# Shaping an antibody Fv against nitrate reductase

The target is nitrate reductase from Alcaligenaceae, possibly a single domain of it.

Target sequence: MAGESNHGKSYQHLRVAMRIASLLVRTGNMIEAEQAVSAIPGVEIHARDEKSGTLLVTVEDGEGYAVADSLSAISLAKPVLCATLIYEHTEELPEPMGA

Starting Fv, numbered sequentially along each chain: VH: EVKLVESGPELKKPGETVKISCKASGFTFTKAFINWVKQAPGKGLKWMGWINTSSGLTTYADDFKGRFAFSLETSASTAYLQINNLKNEDTATYFCARAEKRINVMDYWGQGTTLTVSS VL: DIVMTQAPATLSVTPGDRVSLSCRASQSVLIFFYWYQQKSHESPRLLLKYTSTLASGIPSRFSGSGSGSDFTLTINSVEPEDVGMYYCQNQIGLPYTFGGGTKLEIK

This is the structural model for those sequences.
């Protein structure tokens, strides 16, 4: 479990971990599924296979939302039959410049 | 600068049709949802639905299925709300609001279009 | 549909007060919960996204907390310009729904 720590403001050097996950999303209704998952924060659709009813999506951390939150939302979306994690990566990013 | 500029106030009679425009600038129009929100006089906010600006597909809340239609003019970066067979209960201010797809947050709103329907 | 219930309906305060506005969702909305401010004769303005993240340009006296189905907007020290309506909203699924609003006014 990796996620962005939600601390108060700080001018100290902080390292931010950025999680990215790739998933196969199975559905019986490709149009509804694409519309539903594309509305979830951090989700991008990269490929579609109409024959198998599959979407290839990525999910990444963002300001105020984490991969785990978005994965939960994908799994709860009505047109989604299942979502299978196929790849996960955690990237360490430089600290943003503070004021 | 992100801006949403809606068309001006409308005064209509029951049974007529109105088409409200929402012209967008300052962001990639085709990578968003344009939401429509109704606010009756003295009342709260009610989500009407949205239109996917890349695909043109629409989603309507149940109360807005039927007489309400969202559409796009992509070349003009403009979204439209059409209300057919107007009723007195359609009297309200109608807002458009942009949500970028990856973020999906209604962070920029139009100024609102006031519609008055009276006999 | 998810019902969003806000309390109190009206909150009368003195500038400088610390105030809290409550919003309850009829089922879990995870973190997909948002607060908006609407001043008289204006369009709504996003205050907080994803439960507790301040929107761009929003003063730090505003903060959000909660999770799942119970959420709170806190204004640490109310300013006169904070008068207006405050709406909560969920976006976990369709349709998106707003609460009925809390009116903030100065005594």
């Amino acid at each position: 479990m990796a996620g962005e720590s939600n601390h108060g403001k700080s001018y100290q050097h902080l390292r931010v971990a950025m999680r990215i996950a790739s998933l196969l999303v199975r559905t019986g209704n490709m149009i509804e599924a694409e519309q539903a998952v594309s509305a979830i924060p951090g989700v991008e659709i990269h490929a579609r296979d109409e024959k198998s009813g599959t979407l290839l999506v990525t999910v990444e951390d963002g300001e105020g939302y984490a991969v785990a939150d978005s994965l939960s939302a994908i799994s709860l979306a009505k047109p989604v039959l299942c979502a299978t994690l196929i790849y996960e990566h955690t990237e360490e990013l430089p600290e943003p410049m503070g004021a | 600068e992100v801006k949403l500029v809606e068309s001006g106030p409308e005064l209509k009679k029951p049974g007529e049709t109105v088409k409200i425009s929402c012209k967008a600038s300052g962001f990639t129009f085709t990578k968003a949802f344009i939401n429509w929100v109704k606010q009756a006089p003295g009342k709260g906010l009610k989500w009407m639905g949205w239109i996917n600006t890349s695909s043109g597909l629409t989603t309507y809340a149940d109360d807005f299925k039927g007489r309400f239609a969202f559409s796009l003019e992509t070349s003009a970066s403009t979204a439209y709300l059409q209300i057919n067979n107007l009723k007195n209960e359609d009297t309200a201010t109608y807002f458009c609001a942009r949500a970028e797809k990856r973020i999906n947050v209604m962070d920029y709103w139009g100024q609102g279009t006031t519609l008055t329907v009276s006999s | 549909d998810i019902v969003m219930t806000q309390a109190p309906a009206t909150l009368s305060v003195t500038p400088g007060d610390r105030v809290s506005l409550s919003c309850r969702a009829s089922q879990s909305v995870l973190i997909f919960f948002y607060w908006y401010q609407q001043k008289s004769h204006e369009s709504p303005r996003l205050l907080l996204k994803y439960t507790s993240t301040l929107a761009s340009g929003i003063p730090s006296r505003f903060s959000g907390s909660g999770s799942g189905s119970d959420f709170t907007l806190t204004i640490n020290s109310v300013e006169p310009e904070d008068v207006g309506m405050y709406y909560c909203q969920n976006q976990i699924g369709l349709p998106y729904t707003f609460g009925g609003g809390t009116k903030l006014e100065i005594k």

Every structure and outcome here is a computed prediction, and none rests on measurement.

## The heavy-chain CDR3

Q: What does lysine in place of heavy-chain Arg102 do?

A: Predicted binding is about the same, so the starting design remains the parent, the best so far. Lysine keeps arginine's backbone hydrogen bond to target Gly42 and salt bridges to Glu44 and Glu60, and adds a backbone hydrogen bond to Tyr65. Either positive side chain seems to suit this acidic patch.

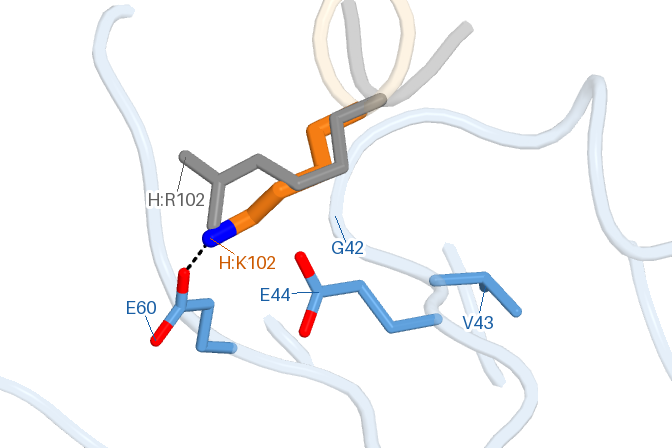
Lysine (orange) in place of heavy-chain Arg102 (gray), with target Gly42, Glu44 and Glu60 (blue). Each close-up shows one of several predicted models, with close polar atoms joined by dashes; a bond that most other predictions lack is treated as absent in the text.

## The light-chain CDR2 and CDR3

Q: What about alanine in place of light-chain Ser52?

A: The mutation is computed to be neutral and is not kept. Serine only grazes target Asn6, and losing that touch appears to cost little.

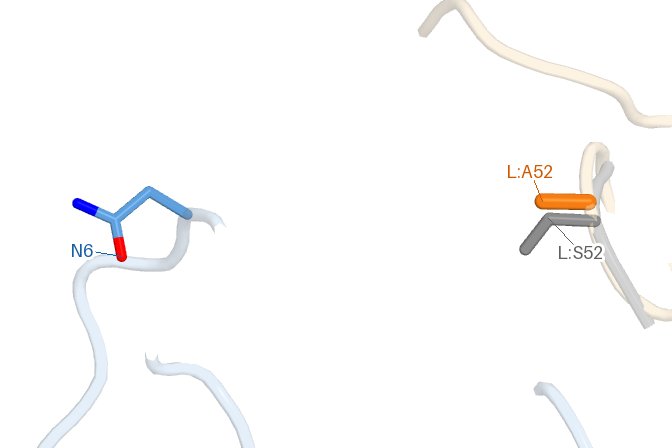
Alanine in place of light-chain Ser52, with target Asn6.

Q: And phenylalanine in place of light-chain Ser52?

A: This design is a far poorer predicted binder. It cannot be placed reliably on the target, so there are no new contacts to examine. Perhaps the ring is too bulky for serine's spot near target Asn6.

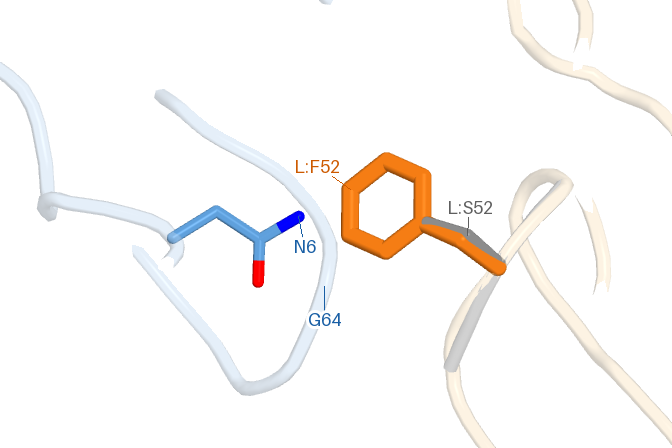
Phenylalanine in place of light-chain Ser52, overlaid on the parent's pose, with target Asn6 and Gly64.

Q: How does leucine in place of light-chain Tyr96 fare?

A: It is expected to hurt badly, and no trustworthy pose emerges. This CDR3 tyrosine merely brushes target Ala39, which does not explain so large a loss. Its ring may support the neighboring loops.

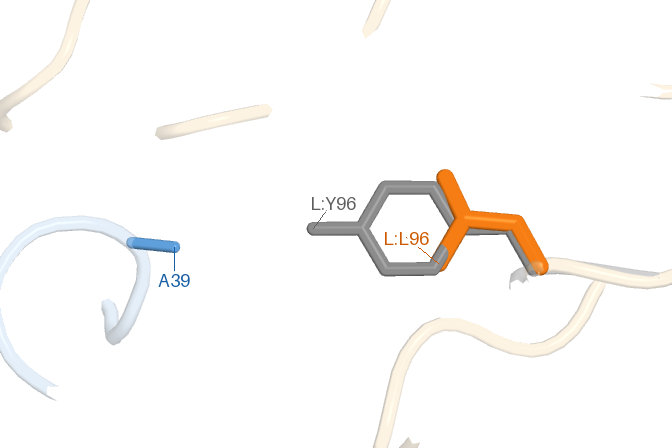
Leucine in place of light-chain Tyr96, overlaid on the parent's pose, with target Ala39.

## The heavy-chain CDR2 and CDR3

Q: What happens with leucine in place of heavy-chain Asn52 plus proline in place of heavy-chain Arg102?

A: The pair is predicted to destabilize the complex greatly, leaving its geometry uncertain. Asn52 has no lasting target contact. Proline lacks both arginine's charge and a backbone NH, so it could disrupt the links to target Gly42, Glu44 and Glu60, though this design cannot separate the mutations.

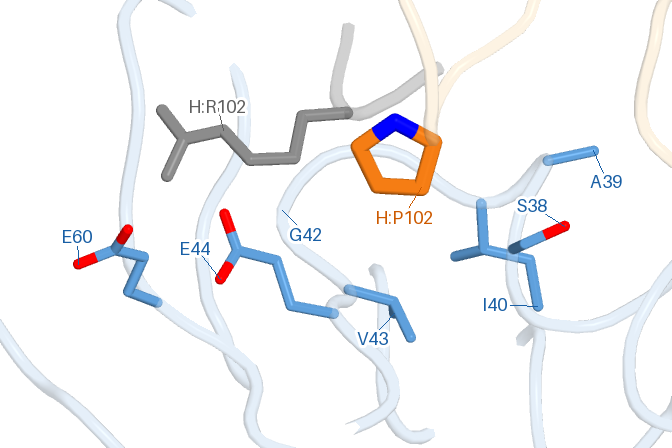
Proline in place of heavy-chain Arg102, overlaid on the parent's pose, with target Gly42, Glu44 and Glu60.

## Along the target helix from Asp69 to Leu76

Q: Does leucine in place of light-chain Ile92 matter?

A: The design is a better predicted binder and becomes the parent. Both isomers rest against target Ala73, so the contacts do not explain the gain. Leucine's branching may simply fit the helix better.

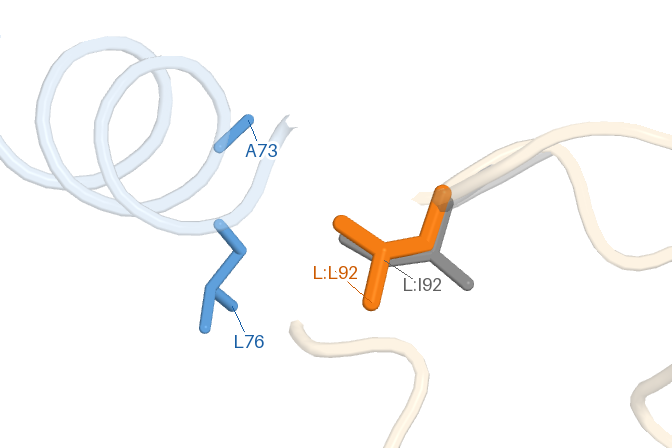
Leucine in place of light-chain Ile92, with target Ala73 and Leu76.

Q: What about leucine in place of light-chain Ile31, in CDR1?

A: It is computed to be unfavorable. Isoleucine touches target Tyr65 and Asp69, whereas leucine keeps only Asp69. Losing the aromatic neighbor with nothing in return is the likely cost.

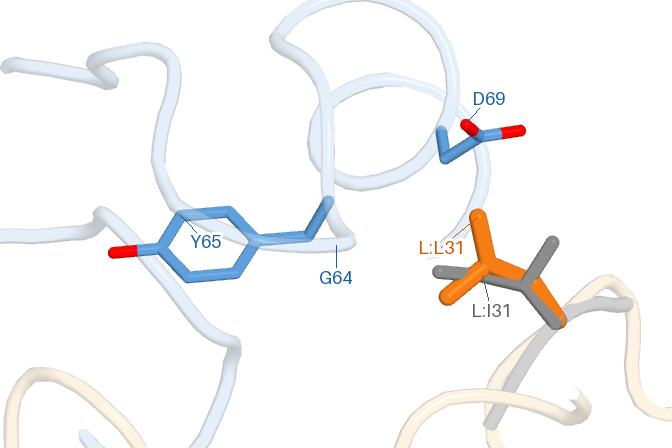
Leucine in place of light-chain Ile31, with target Gly64, Tyr65 and Asp69.

## Across the heavy-chain loops

Q: How does lysine in place of heavy-chain Arg102 fare in this parent?

A: Predicted binding again holds level, and arginine stays. Both residues bond to target Gly42 and Glu44, and lysine's extra salt bridge to Glu60 brings no evident benefit.

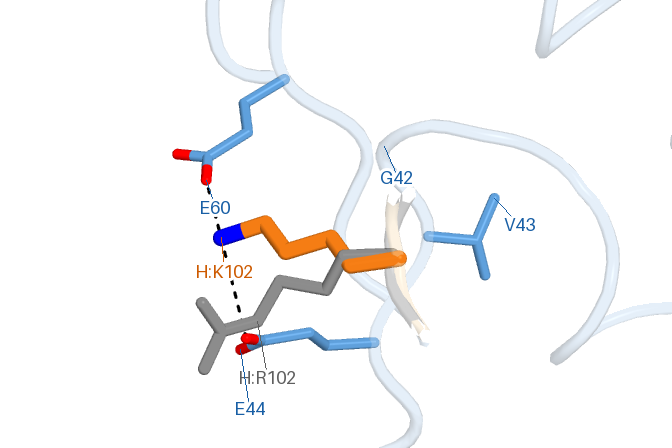
Lysine in place of heavy-chain Arg102, with target Gly42, Glu44 and Glu60.

Q: What does proline in place of heavy-chain Thr58 do?

A: It is expected to make little difference and is not adopted. Either residue only skims target Gln35, and this part of CDR2 apparently tolerates a stiffer backbone.

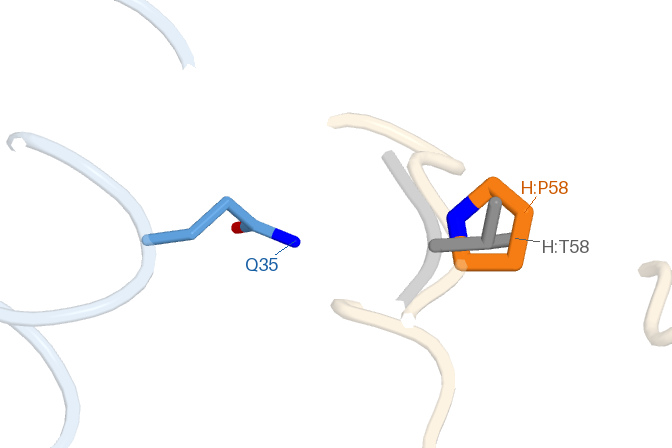
Proline in place of heavy-chain Thr58, with target Gln35.

Q: And asparagine in place of heavy-chain Phe33?

A: It is predicted to destabilize the complex severely. The CDR1 ring lies against target Ser38 and Ala39, while asparagine holds no consistent contact. These small helix residues probably need a broad, nonpolar partner to cover them.

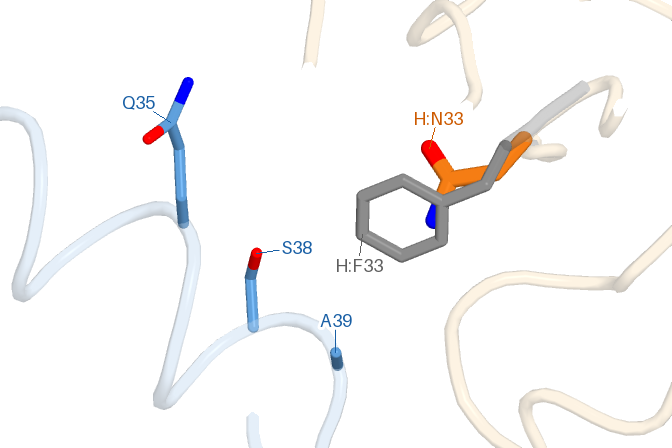
Asparagine in place of heavy-chain Phe33, with target Gln35, Ser38 and Ala39.

Q: What follows from glycine in place of heavy-chain Arg102?

A: The design is a much poorer predicted binder. The backbone still bonds to target Gly42 and now to Tyr65, but the salt bridge to Glu44 disappears. Lost charge, a floppier loop or both may be responsible.

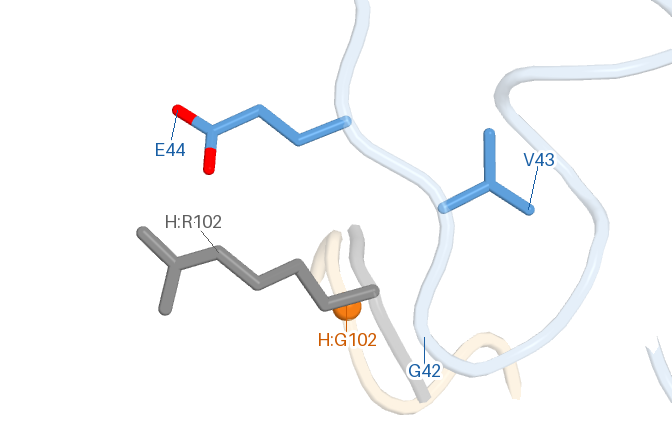
Glycine in place of heavy-chain Arg102, with target Gly42, Val43 and Glu44.

## Around target Ala39 and the nearby loops

Q: What about lysine in place of light-chain Tyr50 together with valine in place of light-chain Tyr96?

A: The pair is expected to hurt, and the Fv sits differently on the target. Tyr50 covers target Pro41, Glu63, Gly64 and Tyr65, whereas lysine hydrogen-bonds to the backbone of target Arg48. Valine loses the faint touch on target Ala39. Either mutation could drive the shift.

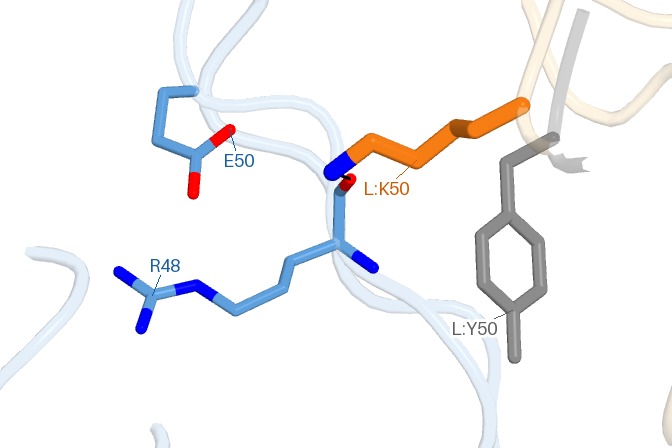
Lysine in place of light-chain Tyr50, with the parent overlaid on the new pose, beside target Arg48 and Glu50.

Q: How does phenylalanine in place of light-chain Leu94 fare?

A: It is predicted to stabilize the complex and joins the parent. Leucine makes no regular target contact, while the ring lightly reaches target Gln35, Ala36 and Ala39. Light-chain Leu30 also gains contact with target Ala73, suggesting a snugger fit against both helices.

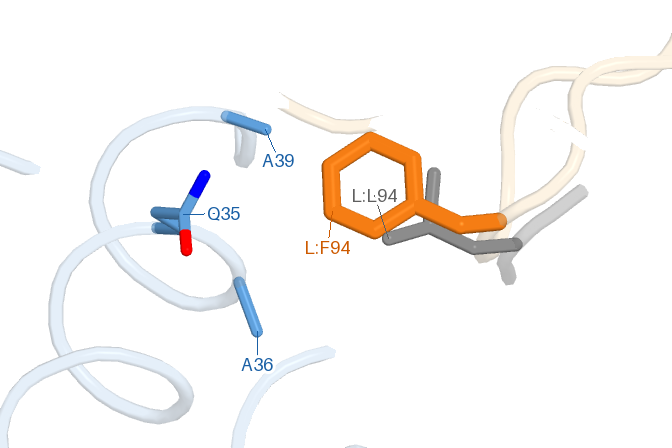
Phenylalanine in place of light-chain Leu94, with target Gln35, Ala36 and Ala39.

Q: With that ring present, what does lysine in place of heavy-chain Arg102 do?

A: It is computed to be neutral, so arginine remains. Lysine keeps the links to target Gly42 and Glu44, gains a salt bridge to Glu60 and loses a backbone hydrogen bond to Tyr65.

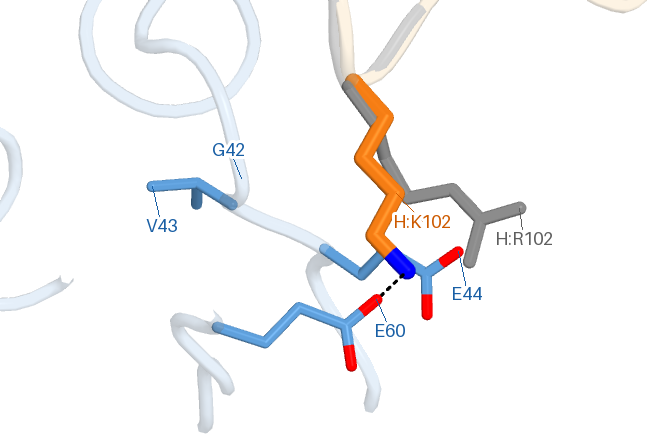
Lysine in place of heavy-chain Arg102, with target Gly42, Glu44 and Glu60.

Q: What about arginine in place of light-chain Tyr50?

A: It is computed to be strongly unfavorable, and no dependable pose results. Although acidic target Glu63 is near, a positive charge seemingly cannot replace a flat ring spanning target Pro41 and the Glu63 to Tyr65 loop.

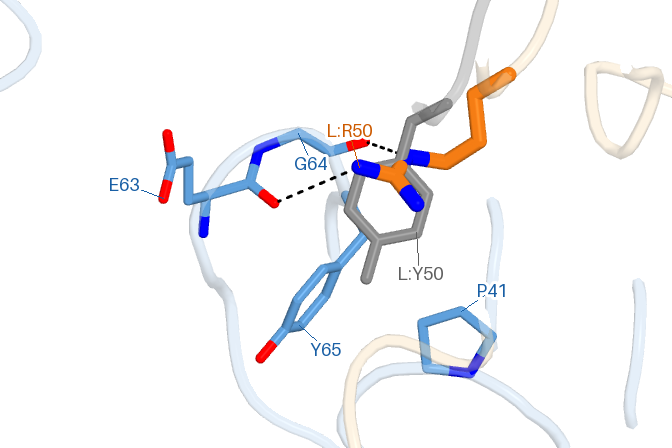
Arginine in place of light-chain Tyr50, overlaid on the parent's pose, with target Pro41, Glu63, Gly64 and Tyr65.

## Facing the target's helices

Q: What comes of leucine in place of heavy-chain Asn52 plus lysine in place of light-chain Ile31?

A: The pair is expected to help, and both mutations enter the parent. Lysine gives up isoleucine's contact with target Tyr65 but forms a salt bridge to Asp69 and a hydrogen bond to the Gly64 backbone. Heavy-chain position 52 has no persistent target contact before or after.

Elsewhere, heavy-chain Leu57 meets target Glu34, light-chain Phe94 settles onto target Ala39, and heavy-chain Thr59 loses its hydrogen bond to target Gln35. Lysine's new bonds are a plausible explanation, but neither mutation is tested alone.

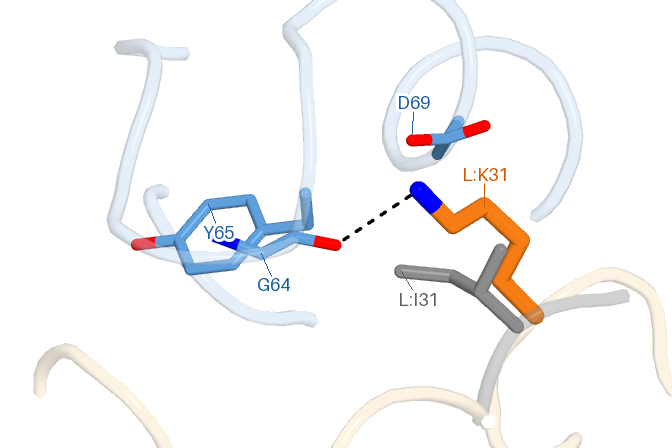
Lysine in place of light-chain Ile31, with target Gly64, Tyr65 and Asp69.

Q: And tryptophan in place of light-chain Phe32 with phenylalanine in place of light-chain Leu92?

A: Predicted binding is essentially unchanged, and neither is kept. Tryptophan retains target Pro41, Asp69 and Ala73 and adds Tyr65, while position 92 trades target Ala73 for Leu76. The effects may be small, or may cancel.

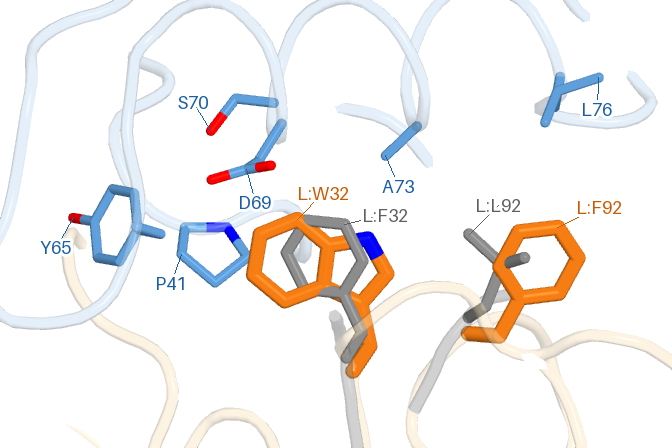
Tryptophan and phenylalanine in place of light-chain Phe32 and Leu92, with target Pro41, Tyr65, Asp69, Ala73 and Leu76.

Q: What does tyrosine in place of heavy-chain Trp50 do?

A: This design is a poorer predicted binder. Tryptophan presses against target Gln35, whereas tyrosine only grazes Gln35 and Ala39. The smaller ring probably covers the helix less well.

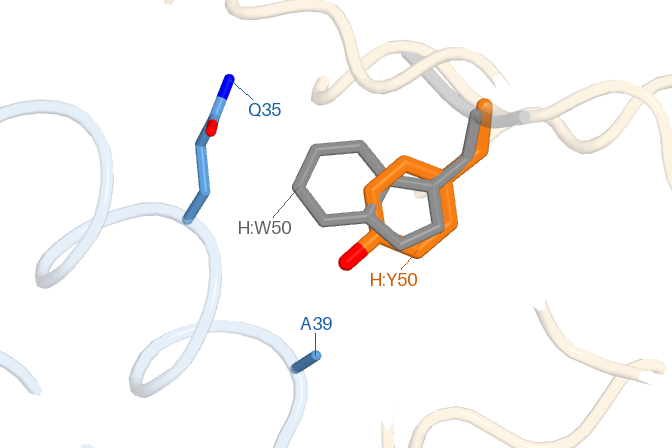
Tyrosine in place of heavy-chain Trp50, with target Gln35 and Ala39.

## The whole interface

The best design carries heavy-chain Leu52 and light-chain Lys31, Leu92 and Phe94. It is a far better predicted binder than the start, with a confidently modelled interface.

Its sequence: VH: EVKLVESGPELKKPGETVKISCKASGFTFTKAFINWVKQAPGKGLKWMGWILTSSGLTTYADDFKGRFAFSLETSASTAYLQINNLKNEDTATYFCARAEKRINVMDYWGQGTTLTVSS VL: DIVMTQAPATLSVTPGDRVSLSCRASQSVLKFFYWYQQKSHESPRLLLKYTSTLASGIPSRFSGSGSGSDFTLTINSVEPEDVGMYYCQNQLGFPYTFGGGTKLEIK

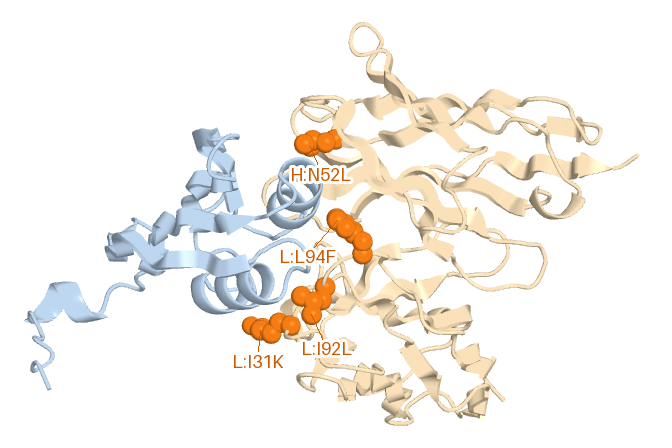
The final complex, with the target pale blue, the binder pale orange and the mutated side chains as orange spheres.

The predictions favor aromatic cover for the target helix from Gln35 to Ala39, supplied by heavy-chain Phe33 and Trp50 and light-chain Phe94. They also favor light-chain Tyr50 over target Pro41 and the Glu63 loop. Near target Ala73, nonpolar light-chain Phe32 and Leu92 suffice, and enlarging both brings no gain.

Positive side chains appear useful at particular sites. Light-chain Lys31, favored together with heavy-chain Leu52, pairs with target Asp69. Heavy-chain position 102 takes arginine or lysine near target Glu44, although the final model retains only its backbone bond to Gly42.

The predictions argue against glycine, and probably proline, at heavy-chain position 102, and against shrinking heavy-chain Phe33 or Trp50. In the light chain, they disfavor leucine at 31, a positive charge at 50, a bulky ring at 52 and the loss of Tyr96, despite its slight contact with the target.